The target was bis(5'-adenosyl)-triphosphatase from an amniote, an enzyme of the histidine triad family that is also known as FHIT.

Target sequence: MSFRFGQHLIKPSVVFLKTELSFALVNRKPVVPGHVLVCPLRPVERFRDLRPDEVADLFQVTQRVGTVVEKHFHGTSLTFSMQDGPEAGQTVKHVHVHVLPRKAGDFHRNDSIYEKLQKHDKEEEDSPVSWRSEEEMAEEAAALRVYFQ

The site lay mostly on loops, with a few helical residues alongside. The binder was a nanobody of 125 residues, which met it chiefly through two of its binding loops, CDR2 and CDR3.

Starting design: QVQLQESGGGLVQPGGSLRLSCAASGLTFSRSNMGWFRQAPGKEREFVAMILVLVVDPDYADSVKGRFTISRDNGKNTVYLQMDSLKPEDTAVYYCAALGFYDIGGVLPEQWDSWGQGTQVTVSS

The site included the target loops Lys29 to Pro33 and Lys103 to His108, and a helix end at His72 and Phe73, followed by His74. Numbering is sequential along each chain, not by an antibody scheme, and residues belong to the binder unless assigned to the target. Every structure and effect described here was computed, and none was measured. Each candidate was made from the baseline, the best design so far, and compared with it.

## Candidate 1: Val56→Thr, Asp103→Leu, Ile104→Thr

Val56 rested against target Ser130, Asp103 hydrogen-bonded to target His74, and Ile104 touched target Phe73, Pro101, Arg102 and Lys103. With all three replaced, predicted binding was greatly reduced, and the starting design remained the baseline. The nanobody could not be placed reliably. Leucine cannot make a side-chain hydrogen bond, which may have contributed, but no single substitution could be blamed.

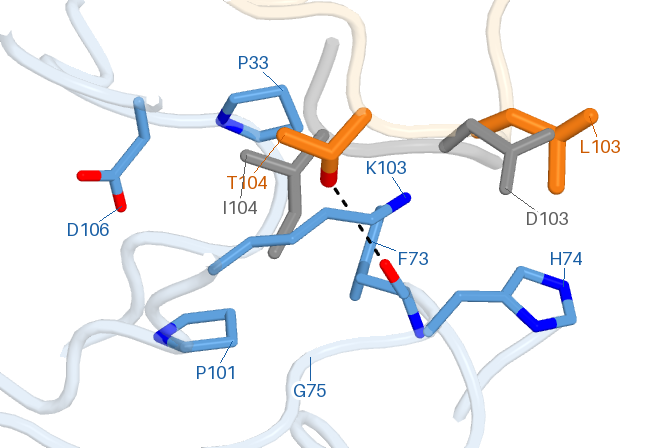
Ile104→Thr and Asp103→Leu near target Phe73, His74 and Lys103, with old side chains gray, new ones orange and target residues blue. Here and below, any dashes link polar atoms that lie close in one sampled model; the description keeps to bonds found in a majority of the models.

## Candidate 2: Leu54→Ile

In CDR2, Leu54 lay against target Pro33 and Phe73. The isoleucine version was a better predicted binder and became the baseline. Ile54 kept both contacts and added target Pro30, while a close approach of like charges, Asp57 and target Glu123, disappeared. Isoleucine branches nearer the backbone than leucine, a shape that probably suited the two proline rings.

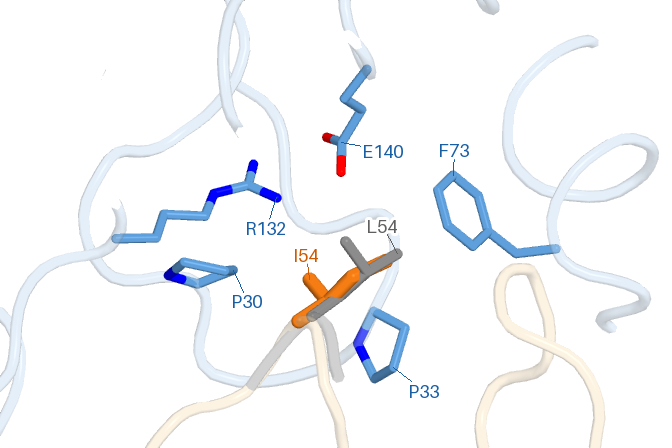
Leu54→Ile with target Pro30, Pro33 and Phe73.

## Candidate 3: Asp103→Gly, Ile104→Leu, Leu108→Tyr

In CDR3, Asp103 bonded to target His74, Ile104 touched target Phe73 and Pro101 to Lys103, and Leu108 covered target Ala104 and Gly105. Predicted binding was reduced, so the baseline stood. Gly103 only grazed target Pro33, Leu104 traded target Pro101 for Pro33, and Tyr108 kept the same partners. Target His74 lost its hydrogen bonds to both position 103 and the Tyr102 backbone, a plausible part of the cost.

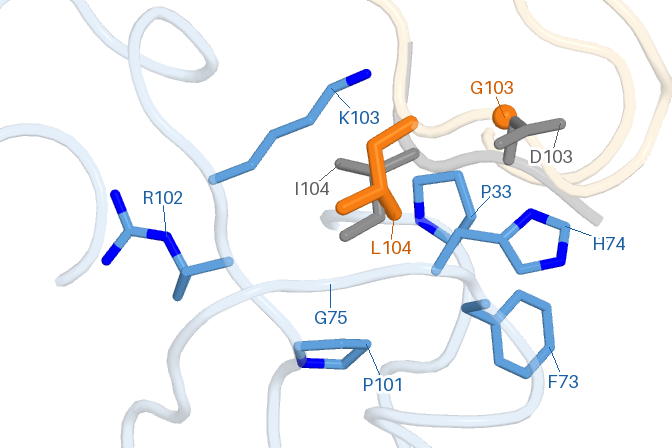
Ile104→Leu and Asp103→Gly beside target Pro33, Phe73, His74 and Lys103.

## Candidate 4: Ile54→Leu, Asp103→Gly, Ile104→Pro

Ile54 contacted target Pro30, Pro33 and Phe73, while Asp103 held target His74 and Ile104 lay along target Phe73 and Pro101 to Lys103. This candidate was a much poorer predicted binder and was dropped. No dependable arrangement of the complex emerged. Flexible glycine beside constrained proline may have reshaped CDR3, on top of any cost at position 54.

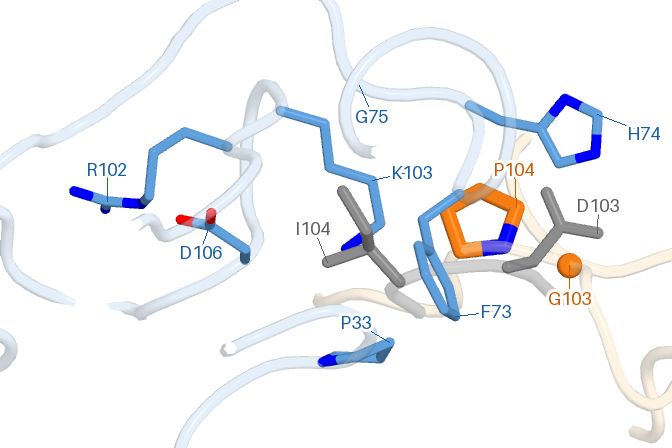
Ile104→Pro and Asp103→Gly with target Phe73, His74, Arg102 and Lys103.

## Candidate 5: Leu108→Tyr

Leu108, which sat against target Ala104 and Gly105, was now replaced alone. Predicted binding was improved, and tyrosine was carried forward with Ile54. Tyr108 touched the same two residues, but Asp103 gained a salt bridge to target Lys103, and Ile104 reached target Asp106. The ring may have helped indirectly by settling CDR3. In candidate 3, its companions had apparently masked the benefit.

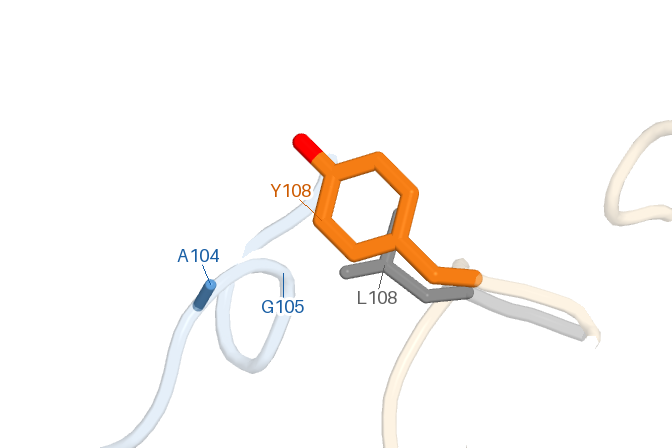
Leu108→Tyr beside target Ala104 and Gly105.

## Candidate 6: Asp59→Asn

Asp59 in CDR2 made only glancing contact with target Asp106 and His108. Removing its charge left predicted binding essentially unchanged, and the substitution was not kept. Asn59 lay against target Phe107, and Val55 gained target Pro30. These added contacts brought no evident advantage, suggesting that position 59 was peripheral.

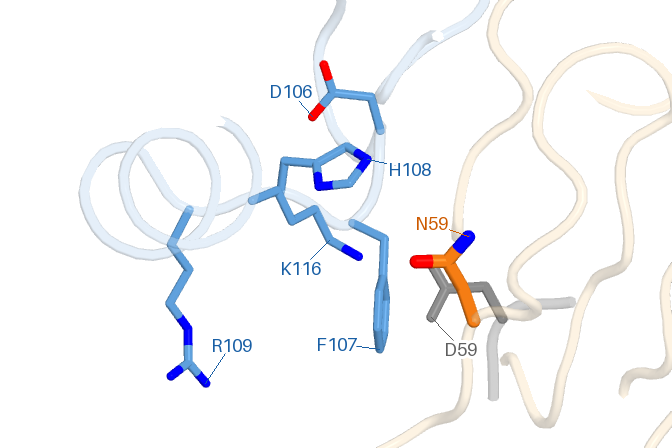
Asp59→Asn near target Asp106, Phe107 and His108.

## Candidate 7: Tyr102→Leu, Ile104→Ser, Gln111→Asn

In CDR3, Tyr102 touched target His72 and Phe73 and made a backbone hydrogen bond to target His74. Ile104 contacted target Pro101 to Lys103 and Asp106, and Gln111 bonded to the backbone of target Ala104. The result was a better predicted binder, and all three substitutions entered the baseline.

Leu102 kept the packing without the backbone bond, Ser104 lay against target Pro33, and Asn111 preserved the bond to target Ala104. Smaller side chains may have let the loop sit more comfortably, but the contacts did not explain the gain, and no substitution was isolated.

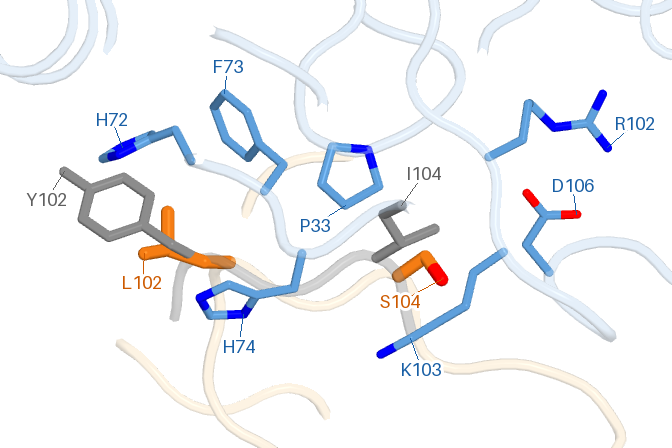
Ile104→Ser and Tyr102→Leu with target Pro33, His72, Phe73 and His74.

## Candidate 8: Ile54→Leu

Ile54 now rested on target Pro30 and Pro33. Restoring leucine reduced predicted binding, so isoleucine stayed. Leu54 touched target Pro33 and Phe73 but missed Pro30. This mirrored candidate 2 and strengthened the inference that reaching both prolines mattered, since the two side chains have the same size and similar hydrophobicity.

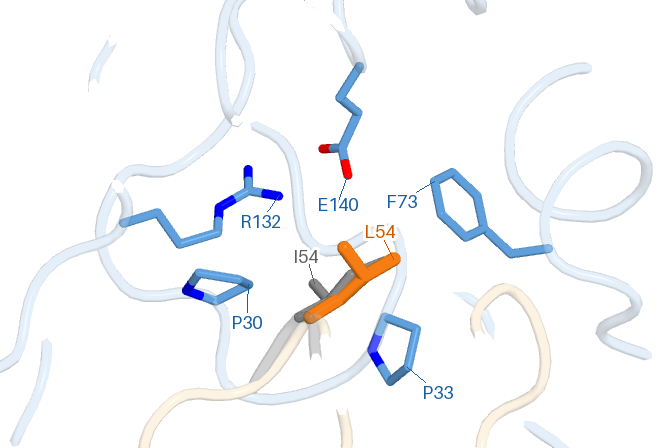
Ile54→Leu among target Pro30, Pro33 and Phe73.

## Candidate 9: Met50→Ser, Ile54→Leu, Asp103→Asn

Met50 in CDR2 brushed target Asp106, Ile54 spanned the two target prolines, and Asp103 engaged target His74 and Lys103. Predicted binding was sharply reduced, and the baseline held. Ser50 had no stable target contact, and Leu54 again missed target Pro30. Asn103 touched target His74 without bonding to it, and a hydrogen bond replaced the salt bridge to target Lys103. Leu54 probably explained part of the loss, while the other shares remained unknown.

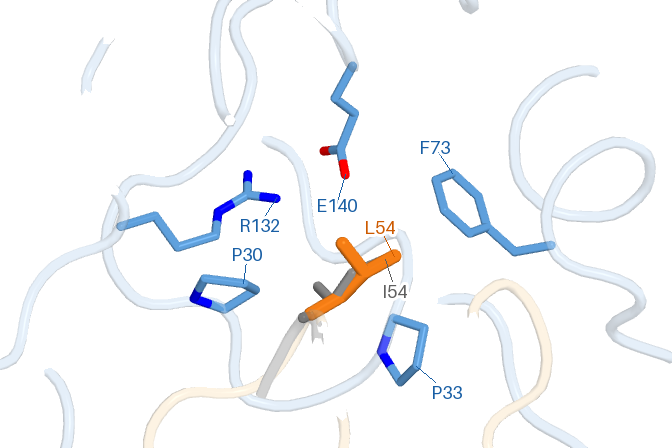
Ile54→Leu, one of the three substitutions, with target Pro30, Pro33 and Phe73.

## Candidate 10: Ser104→Lys

The small Ser104 sat against target Pro33. Lysine alone made the design a far poorer predicted binder and was rejected. There was no trustworthy pose from which to read contacts. A long, positive side chain may have been crowded here or repelled by target Lys103. Size alone seemed an incomplete explanation, because earlier baselines had accommodated isoleucine.

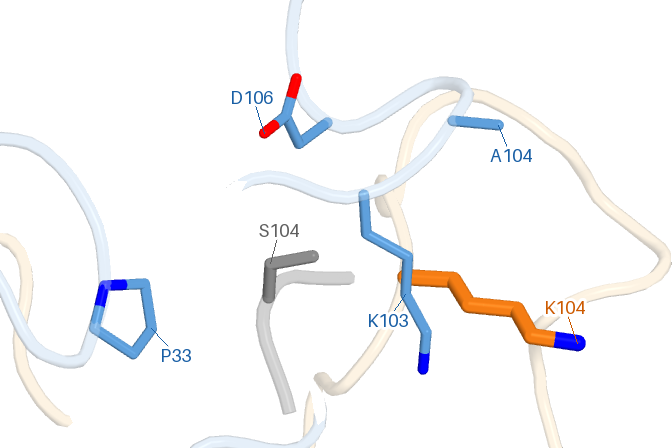
Ser104→Lys laid onto the baseline pose, near target Pro33, Lys103 and Asp106.

## Candidate 11: Ile54→Arg, Val55→Tyr, Ser104→Gln

All three original residues touched target Pro33, with Ile54 also reaching target Pro30, and Val55 target Val31 and Val32. Predicted binding was greatly reduced, and nothing was carried forward. The binder's position became uncertain. Larger, more polar side chains probably fitted poorly against this nonpolar loop, though their effects could not be separated.

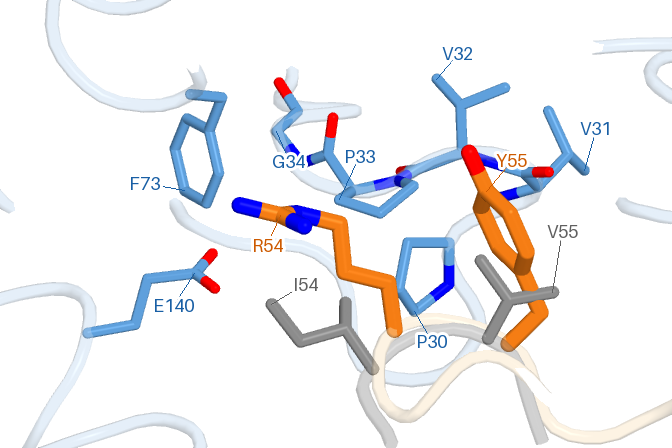
Ile54→Arg and Val55→Tyr superimposed on the baseline pose, beside target Pro30, Val31, Val32 and Pro33.

## Candidate 12: Asp103→Gln

Asp103 lay against target His74, hydrogen-bonded to it, and formed a salt bridge with target Lys103. With glutamine, predicted binding was about the same, and aspartate was retained. Gln103 kept only the packing against target His74. The polar bonds may have offered little net benefit, as often happens when water competes for the same groups.

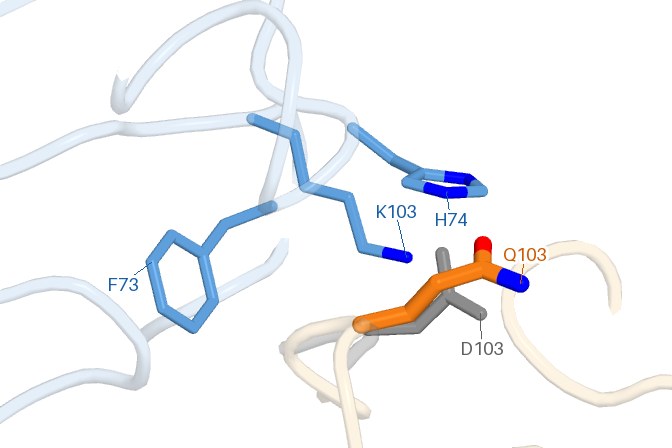
Asp103→Gln with target Phe73, His74 and Lys103.

## Candidate 13: Gly106→Pro

Gly106 in CDR3 only skimmed target Gly105 and Asp106. The proline version was a poorer predicted binder and was set aside. Pro106 made the same faint contacts, so these did not explain the loss. Proline restricts backbone angles, and it may have disturbed the loop shape next to Val107, whose backbone bonded to target Gly105.

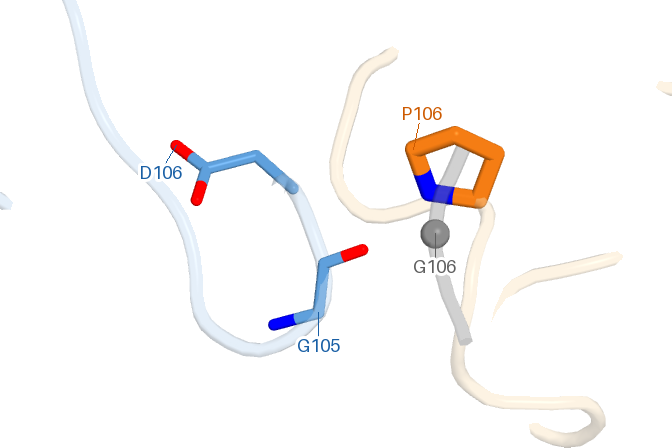
Gly106→Pro beside target Gly105 and Asp106.

## Candidate 14: Tyr108→Leu

Tyr108 covered target Ala104 and Gly105. Returning to leucine left predicted binding practically unchanged, and the baseline kept tyrosine. Leu108 touched the same pair. The advantage of tyrosine in candidate 5 thus seemed to depend on the surrounding CDR3 residues, three of which had since changed.

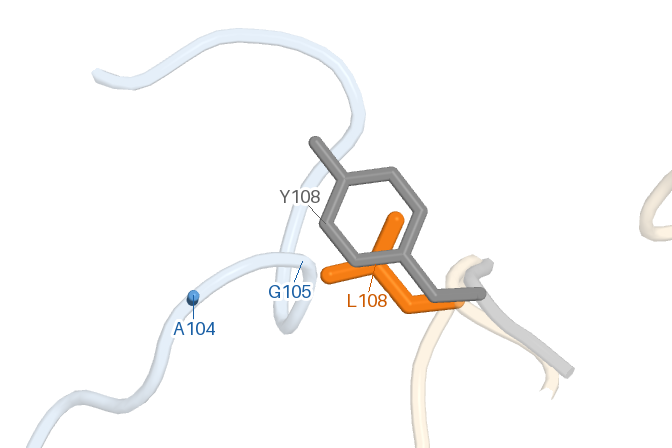
Tyr108→Leu with target Ala104 and Gly105.

## Candidate 15: Met50→Leu, Gly106→Val, Tyr108→Gln

Met50 and Gly106 lightly touched target Asp106, Gly106 also grazed target Gly105, and Tyr108 lay on target Ala104 and Gly105. Predicted binding was much reduced, and the candidate was discarded. The nanobody shifted, and none of the new residues held a steady target contact. Leu52 also lost target Pro33, and Asp103 lost target His74. A branched residue in place of glycine, with a polar one at 108, may have unseated CDR3, although Leu50 could have contributed.

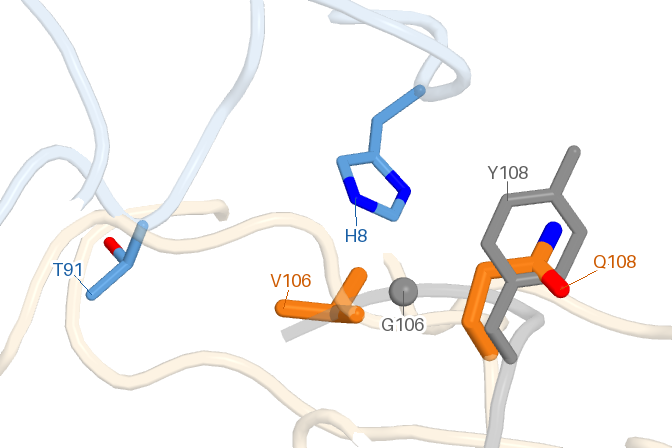
Tyr108→Gln and Gly106→Val with target His8 and Thr91, the old binder laid onto the new pose.

## Candidate 16: Val55→Thr, Asp103→Asn, Val107→Arg

Val55 contacted target Val31 to Pro33, and Asp103 engaged target His74 and Lys103. Val107 touched target Gly105 and His108, bonding backbone to backbone with the former. This was a far poorer predicted binder and was not adopted. No reliable pose was found. A hydroxyl against the nonpolar loop and a bulky charge at 107 were both plausible causes, but neither was tested alone.

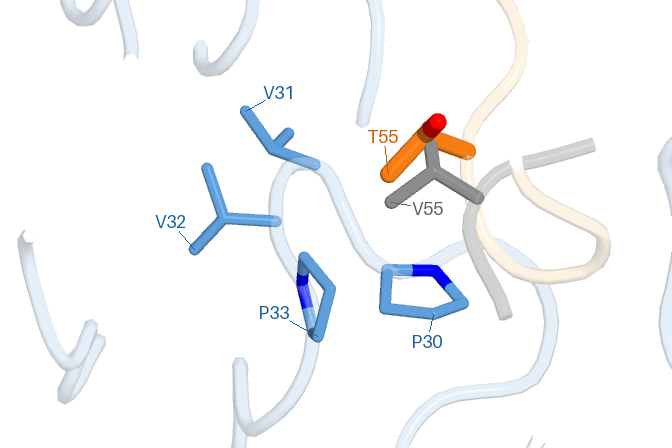
Val55→Thr beside target Pro30, Val31, Val32 and Pro33.

## Candidate 17: Asp103→Ser

Serine replaced Asp103, the partner of target His74 and Lys103. Predicted binding was effectively unchanged, and aspartate stayed. Ser103 kept a hydrogen bond to target His74 but lost the packing and the salt bridge. Together with candidate 12, this suggested that a negative charge was dispensable here.

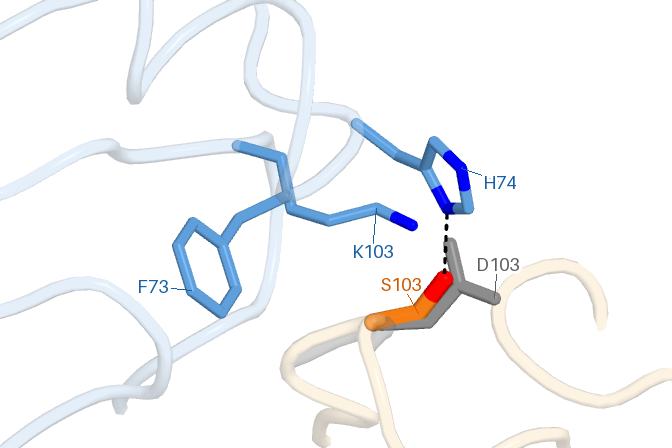
Asp103→Ser near target Phe73, His74 and Lys103.

## The final design and its lessons

Candidate 7 was the best design overall and a far better predicted binder than the start. It carried Leu54→Ile, Tyr102→Leu, Ile104→Ser, Leu108→Tyr and Gln111→Asn, and its interface was modelled with confidence.

Final design: QVQLQESGGGLVQPGGSLRLSCAASGLTFSRSNMGWFRQAPGKEREFVAMILVIVVDPDYADSVKGRFTISRDNGKNTVYLQMDSLKPEDTAVYYCAALGFLDSGGVYPENWDSWGQGTQVTVSS

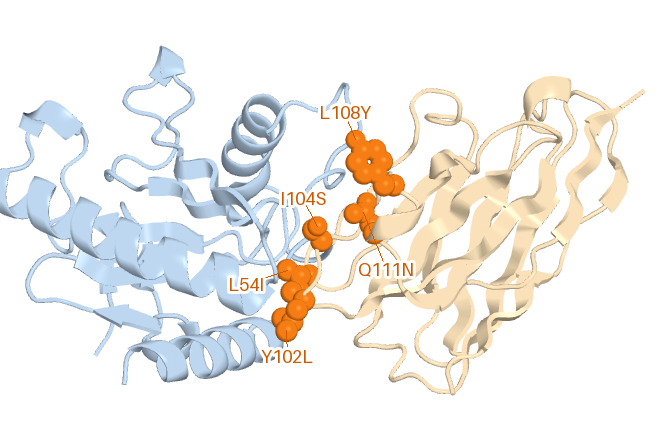
The final complex, with the target pale blue, the binder pale orange and side chains that differ from the start as orange spheres.

The predictions favored compact, nonpolar CDR2 side chains against target Pro30 to Pro33. Leu52, Ile54 and Val55 carried this contact, and isoleucine outperformed leucine at 54 in both direct comparisons. Val56 against target Ser130 and a salt bridge from Arg31 to target Glu139 persisted, though neither was probed alone.

In CDR3, the predictions favored leucine at 102 against target His72 and Phe73, serine at 104 against target Pro33, and asparagine at 111 bonded to target Ala104, but only as a set. They preferred glycine to proline at 106, beside the backbone bond from Val107 to target Gly105. Position 108 finally accepted tyrosine or leucine, and position 103 accepted aspartate, glutamine or serine, all polar and all in contact with target His74.

The clearest things to avoid were lysine at 104, proline at 106 and leucine at 54, each of which reduced predicted binding alone. Combined substitutions also argued, less directly, against glycine at 103, arginine at 107, and bulky or polar side chains at 54 and 55.